# Mutations in a minibinder against a FeoA domain protein

The target is a FeoA domain protein from Planctomycetaceae.

Target sequence: MICPAPTVPLDMLRSGEAGQVTEILGDVGSVNRIEEMGLRRGTIIRVLQSGSPLILAHGNHRLCFRPEPSTTVLVDLIPGEPAPMRDSSPSTFA

Starting binder sequence: NKLSKRDLMTAAYHMAALAEIIKRGLLEEYKEELENLYNILESYVKESKIAQKEAKKARKKLKNMKISRKQAKRVLKRARKAVEYLNYIANQ

The predicted pose of the binder on its target:
Amino acid sequence: MICPAPTVPLDMLRSGEAGQVTEILGDVGSVNRIEEMGLRRGTIIRVLQSGSPLILAHGNHRLCFRPEPSTTVLVDLIPGEPAPMRDSSPSTFA
Amino acid sequence: NKLSKRDLMTAAYHMAALAEIIKRGLLEEYKEELENLYNILESYVKESKIAQKEAKKARKKLKNMKISRKQAKRVLKRARKAVEYLNYIANQ
């Protein structure tokens, strides 16, 4: 019950899971690019679609993030986040 | 020893990061705590060959990265939480 939230690599989160960014490791240029996308320390994200690319929710915004082997984004797992109710209608844009 | 793959991979990352911080001497005032946390994480990682390989890869990756003192303090904070979590699971 009082167990602290585990810190995991972002690309290990499954769809519906959320986390708070705790660390971004990599060369300075790559870290700066990731932070400029909005994935900075303290940011809360939820995985909408796992894979490559990851589709992430940040507040009311969506981010398309491609994991890179040269960088590591760590997040504290946030338990119990509700699944998004208003995902884009599946393939209705045809 | 019933840790999930994700738990073991997380332990491997923190073990590797602590090892690099210790080697660089970044947080000398915390050296004893860093070594204690490292040893605990190593005890979990050594139970899995996959986690051991991942820790070696993470260590090599970290050698090429700049790690500021602020980042090192954050790693220490997260390593404490990771160890508390792993010890909790192991004592279930």

All structures and binding effects are computational predictions, not experimental measurements.

## Y85L

In the starting design, the first template, Tyr85 of helix 4 rests against target Cys3 and Pro6. Under Y85L, predicted binding is far worse. The mutant has no reliable placement on the target, suggesting that leucine cannot replace the ring's broad surface.

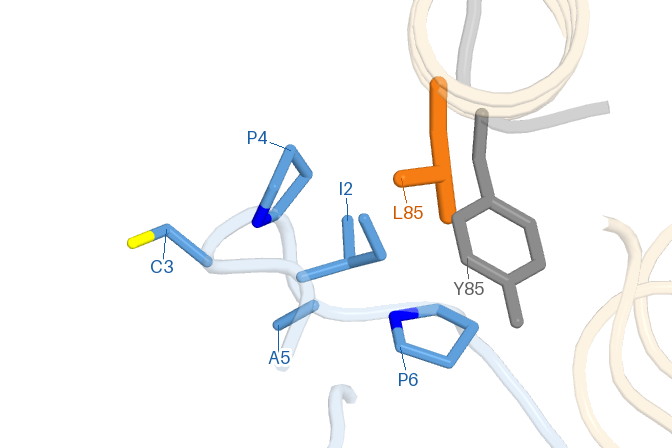
Y85L beside target Cys3 and Pro6, with the old side chain gray, the new one orange and target residues blue. Throughout, dashed lines are the polar contacts of just the one model drawn; the text counts only contacts that most of the models share.

## R6D

Binder Arg6, in helix 1, forms a salt bridge with target Glu17 near the positively charged Arg14. As a result of R6D, predicted affinity decreases sharply. No dependable complex emerges. Aspartate might suit target Arg14, but probably repels Glu17.

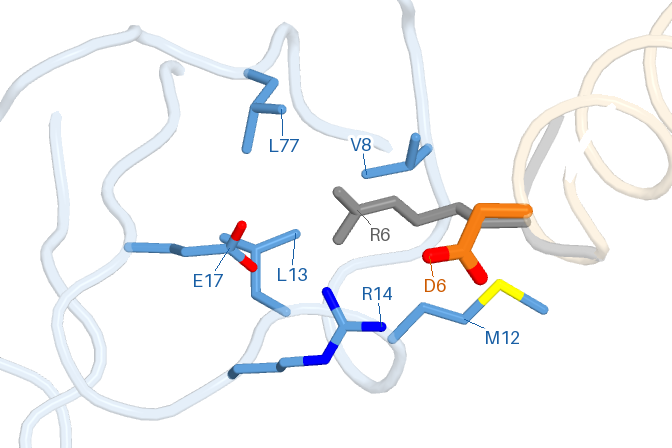
R6D laid onto the template's pose, near target Met12, Arg14 and Glu17.

## Y13F+R78K

Binder Tyr13 (helix 1) touches target Pro9 and Thr72, while binder Arg78 (helix 4) touches target Thr7 and Thr22. By the model's reckoning, Y13F+R78K is a far stronger binder, and it becomes the template.

Both new residues keep those contacts, and Phe13 also reaches target Leu74. Binder Gln71 gains a hydrogen bond to the backbone of target Ile24. Removing the hydroxyl plausibly suits the largely nonpolar patch, although this mutant cannot separate the two mutations.

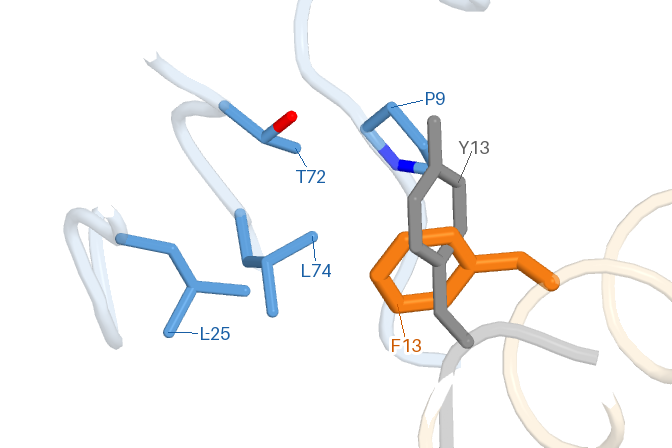
Y13F among target Pro9, Thr72 and Leu74.

## Q71H

Besides its backbone bond, Gln71 in binder helix 4 contacts target Glu23 and Leu25. Benchmarked against the template, Q71H ranks far lower for predicted binding. Its binding mode is uncertain; the rigid ring may not reproduce glutamine's hydrogen-bond geometry.

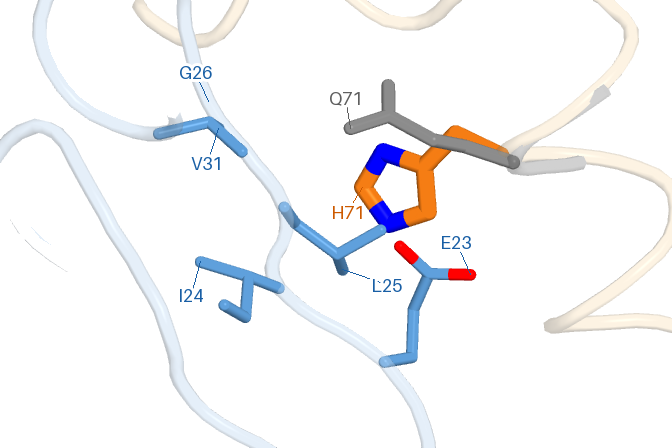
Q71H laid onto the template's pose, beside target Glu23, Ile24 and Leu25.

## F13R

Binder Phe13 sits against target Pro9, Thr72 and Leu74. After F13R, the binder is predicted to bind far more loosely. It cannot be docked with confidence, probably because burying a charge on this patch is costly.

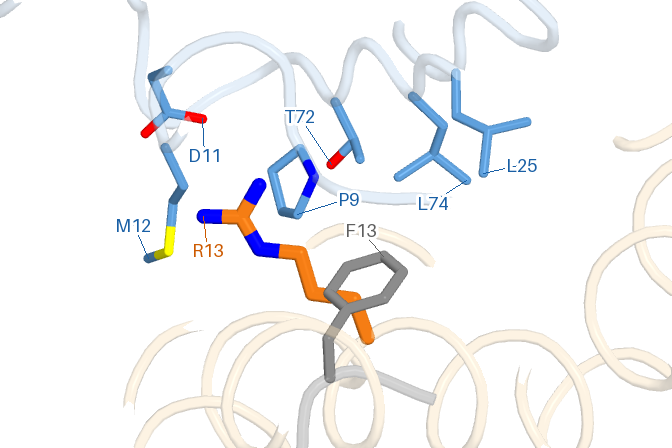
F13R near target Pro9, Thr72 and Leu74.

## R6A+K61L

Binder Arg6 pairs with target Glu17 and touches Leu77. Binder Lys61, in helix 3, contacts target Pro69 and hydrogen-bonds to Thr72 and the Thr71 backbone. Built from the template, R6A+K61L is computed to be much the weaker binder. No clear bound arrangement appears. Neither new side chain can form those polar interactions, so either loss could be responsible.

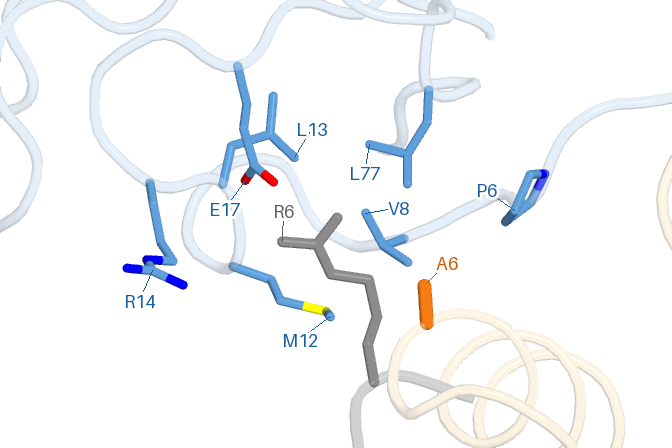
R6A near target Met12, Glu17 and Leu77.

## E84K

Glu84, in binder helix 4, has no persistent target contact in the template. Under E84K, predicted binding is better, and the mutation is carried forward. Binder Lys84 and Lys81 now touch target Pro4, and binder Lys78 reaches target Leu74. Binder Arg6 also bonds to the backbone of target Met12. Lysine's longer hydrocarbon stem may offer the proline a better surface.

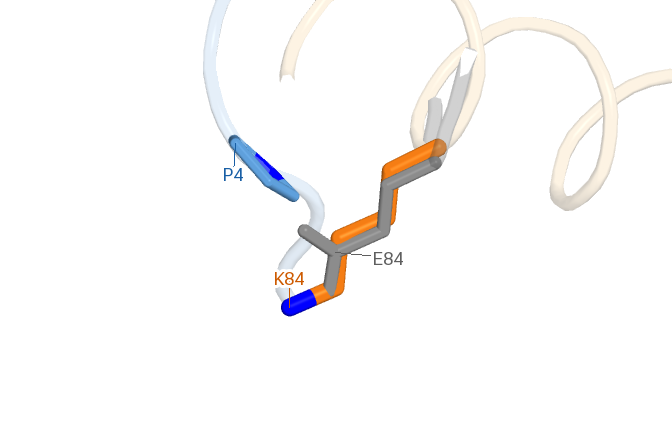
E84K beside target Pro4.

## K61M+Q71M

Binder Lys61 and Gln71 hydrogen-bond to the target backbone at Thr71 and Ile24, respectively. As a result of K61M+Q71M, modelled affinity decreases steeply. The mutant finds no well-defined position. Methionine roughly preserves length but cannot donate these bonds, suggesting that bulk is insufficient at one or both sites.

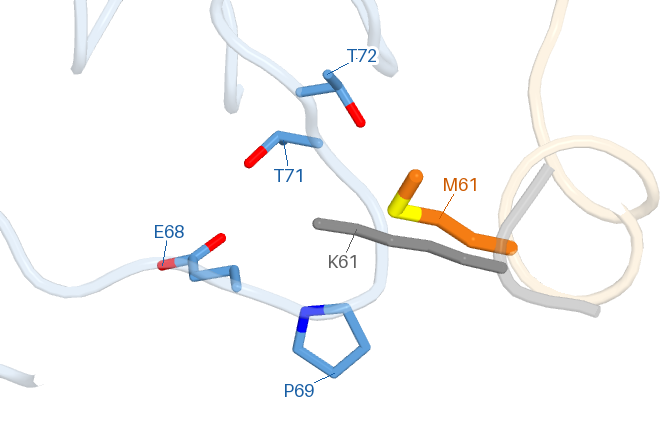
K61M near target Pro69, Thr71 and Thr72.

## F13Y

F13Y restores the hydroxyl to binder Phe13, which contacts target Pro9, Thr72 and Leu74. By the model's reckoning, the mutant is a weaker binder than the template. Tyr13 keeps target Pro9 and Leu74 but loses Thr72. This isolated reversal supports a contribution from Y13F to the earlier gain: the plain ring seems to fit the whole patch better.

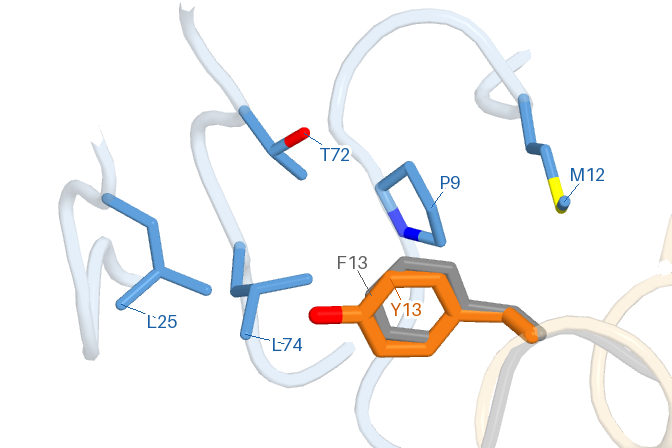
F13Y among target Pro9, Thr72 and Leu74.

## H14Y+E35K

Binder His14 (helix 1) hydrogen-bonds to the backbone of target Thr7, while binder Glu35 (helix 2) makes no lasting target contact. Benchmarked against the template, H14Y+E35K ranks far higher for predicted binding and replaces it.

Tyr14 keeps the bond, and Lys35 remains without a stable contact. Binder Gln71 gains a backbone bond to target Gly26, and binder Lys84 reaches target Cys3. Contacts at the mutated sites do not explain the gain, and neither mutation can be credited alone.

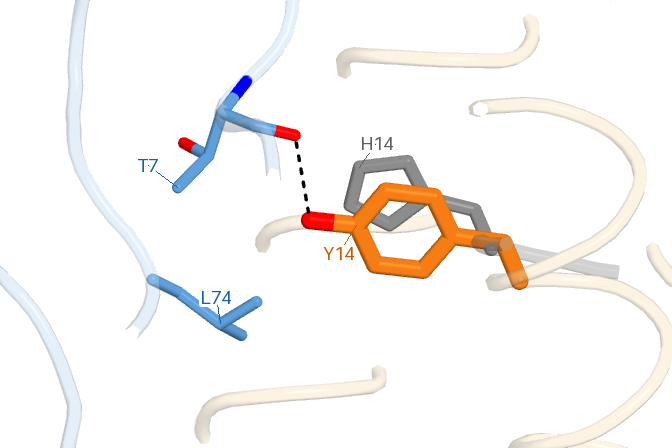
H14Y beside target Thr7 and Leu74.

## K61Q+Q71T

Binder Lys61 now hydrogen-bonds to target Thr72 and the backbone of Glu68 and Thr71. Binder Gln71 bonds to the backbone of target Ile24 and Gly26. After K61Q+Q71T, the binder is expected to bind much more loosely. All these bonds disappear: Gln61 retains only target Pro69, and the new threonine merely grazes target Glu23 and Leu25. The shorter side chains probably lack the necessary reach.

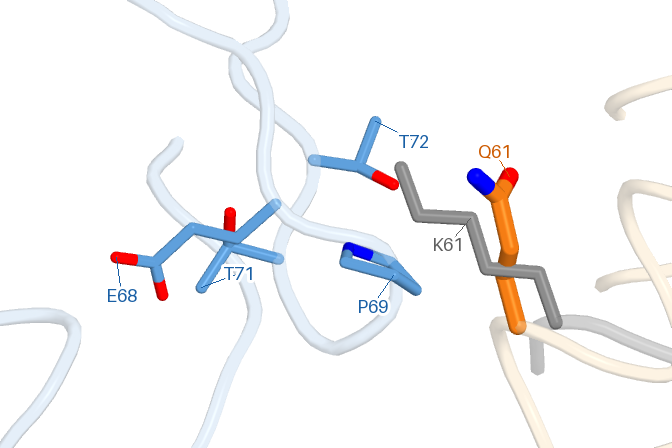
K61Q near target Glu68, Pro69, Thr71 and Thr72.

## Y88F

Tyr88, in binder helix 4, lies against target Cys3. Built from the template, Y88F is predicted to be neither appreciably stronger nor weaker, and is not kept. Phe88 retains target Cys3 and adds Met1, so the hydroxyl appears dispensable.

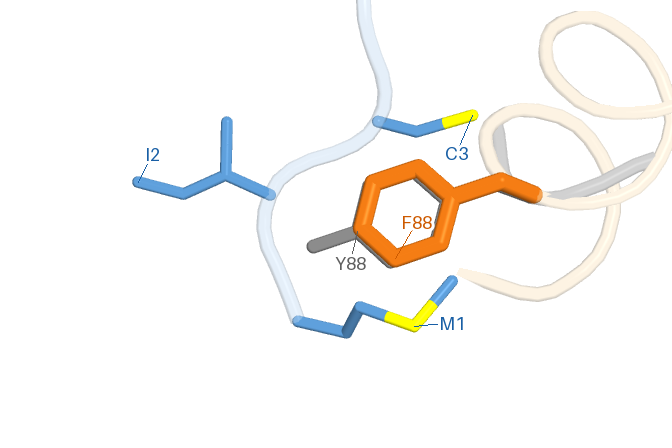
Y88F beside target Met1, Ile2 and Cys3.

## M65S+Y85V

Met65, in a binder loop, spans target Leu25, Gly26, Ser70 and Thr71. Binder Tyr85 covers target Cys3, Ala5 and Pro6. Under M65S+Y85V, computed binding is far worse. Ser65 bonds to the backbone of target Ser70 but loses Leu25 and Thr71, while Val85 loses target Ala5. Reduced packing is a likely cause, consistent with Y85L.

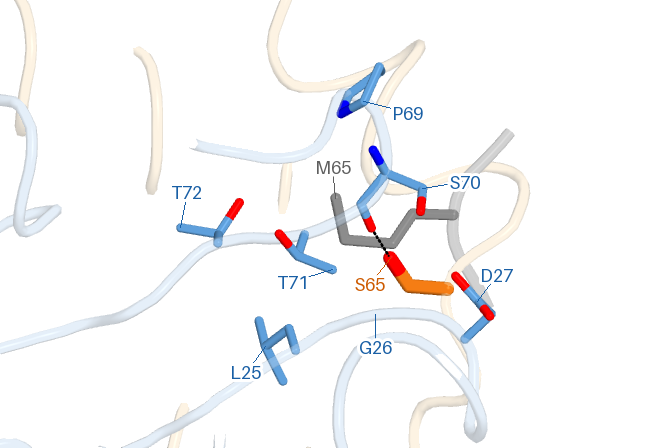
M65S among target Leu25, Gly26, Ser70 and Thr71.

## V75Y+A82I

In binder helix 4, Val75 contacts target Leu25, and Ala82 only brushes target Pro6. As a result of V75Y+A82I, predicted affinity decreases greatly. The complex is poorly defined, perhaps because one or both larger side chains crowd the interface.

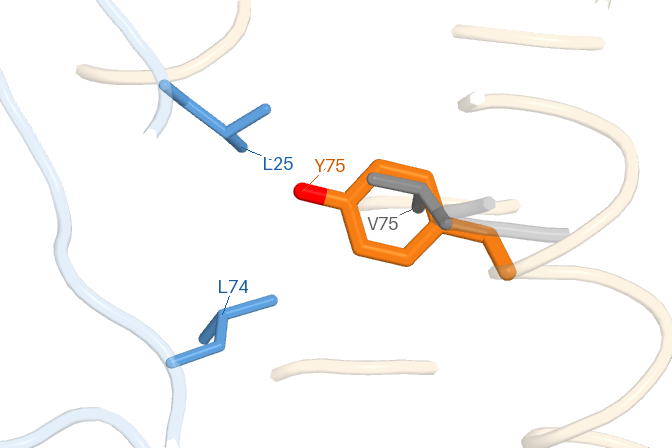
V75Y near target Leu25 and Leu74.

## Q71Y+K78H

Binder Gln71 bonds to the target backbone on either side of Leu25, and binder Lys78 lies along target Thr7, Thr22 and Leu74. By the model's reckoning, Q71Y+K78H is a far weaker binder than the template. Tyr71 touches target Leu25 without the backbone bonds. His78 gains a hydrogen bond to target Glu23 but leaves Thr22 and Leu74. The new bond apparently cannot offset the losses.

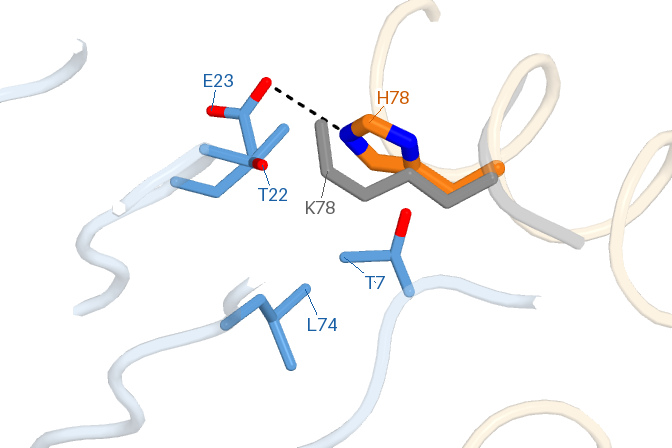
K78H among target Thr7, Thr22, Glu23 and Leu74.

## Y14S+R74H

Binder Tyr14 bonds to the backbone of target Thr7. Binder Arg74, in helix 4, forms a salt bridge with target Glu23 near Arg41. Benchmarked against the template, Y14S+R74H ranks far lower for predicted binding. Ser14 makes no sustained contact, and His74 trades the salt bridge for a hydrogen bond to target Thr22. Lost reach, lost charge or both may be responsible.

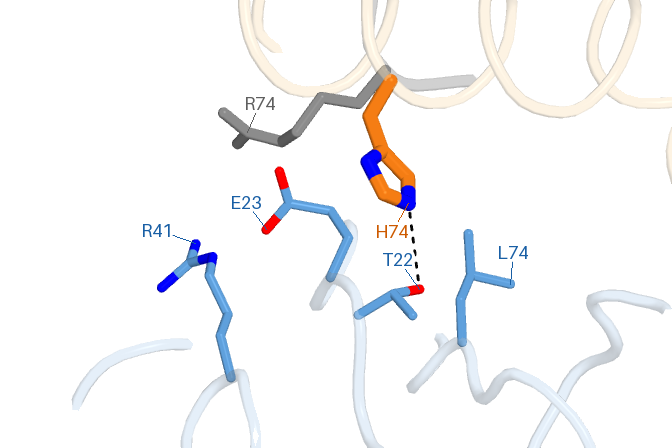
R74H near target Thr22, Glu23 and Arg41.

## Y13F+H14Y+E35K+R78K+E84K

The best design combines the retained mutations and is predicted to bind far better than the start, with a confidently modelled interface.

Final binder sequence: NKLSKRDLMTAAFYMAALAEIIKRGLLEEYKEELKNLYNILESYVKESKIAQKEAKKARKKLKNMKISRKQAKRVLKKARKAVKYLNYIANQ

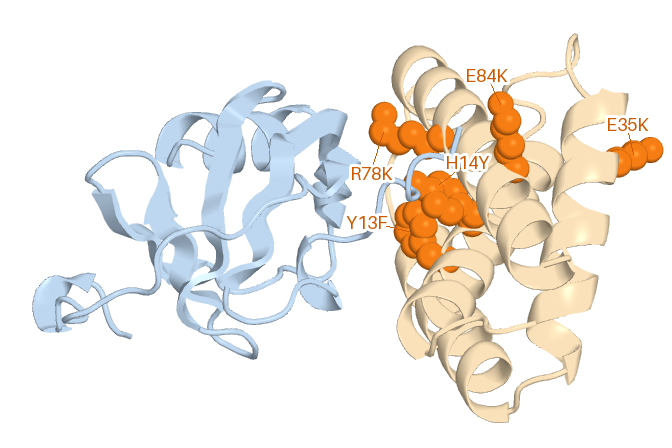
The final complex, with the target pale blue, the binder pale orange and the side chains changed from the start as orange spheres.

## What the target wants from a binder

The predictions favor a nonpolar ring at binder position 13, against target Pro9, Thr72 and Leu74, and aromatic residues at 85 and 88 near target Cys3. They favor long polar side chains elsewhere: binder Lys61 and Gln71 for backbone hydrogen bonds, and binder Arg6 and Arg74 for salt bridges with target Glu17 and Glu23. Lysine is preferred to glutamate at binder position 84. Binder Met65, Lys78 and Tyr14 with Lys35 also belong to the favored set, though they, like Lys61 and Arg74, are tested only in paired mutations.

The predictions disfavor arginine or a ring hydroxyl at binder position 13, negative charge at 6, smaller aliphatic residues at 85, added bulk at 75 and 82 together, and replacements that give up hydrogen bonds to the target backbone.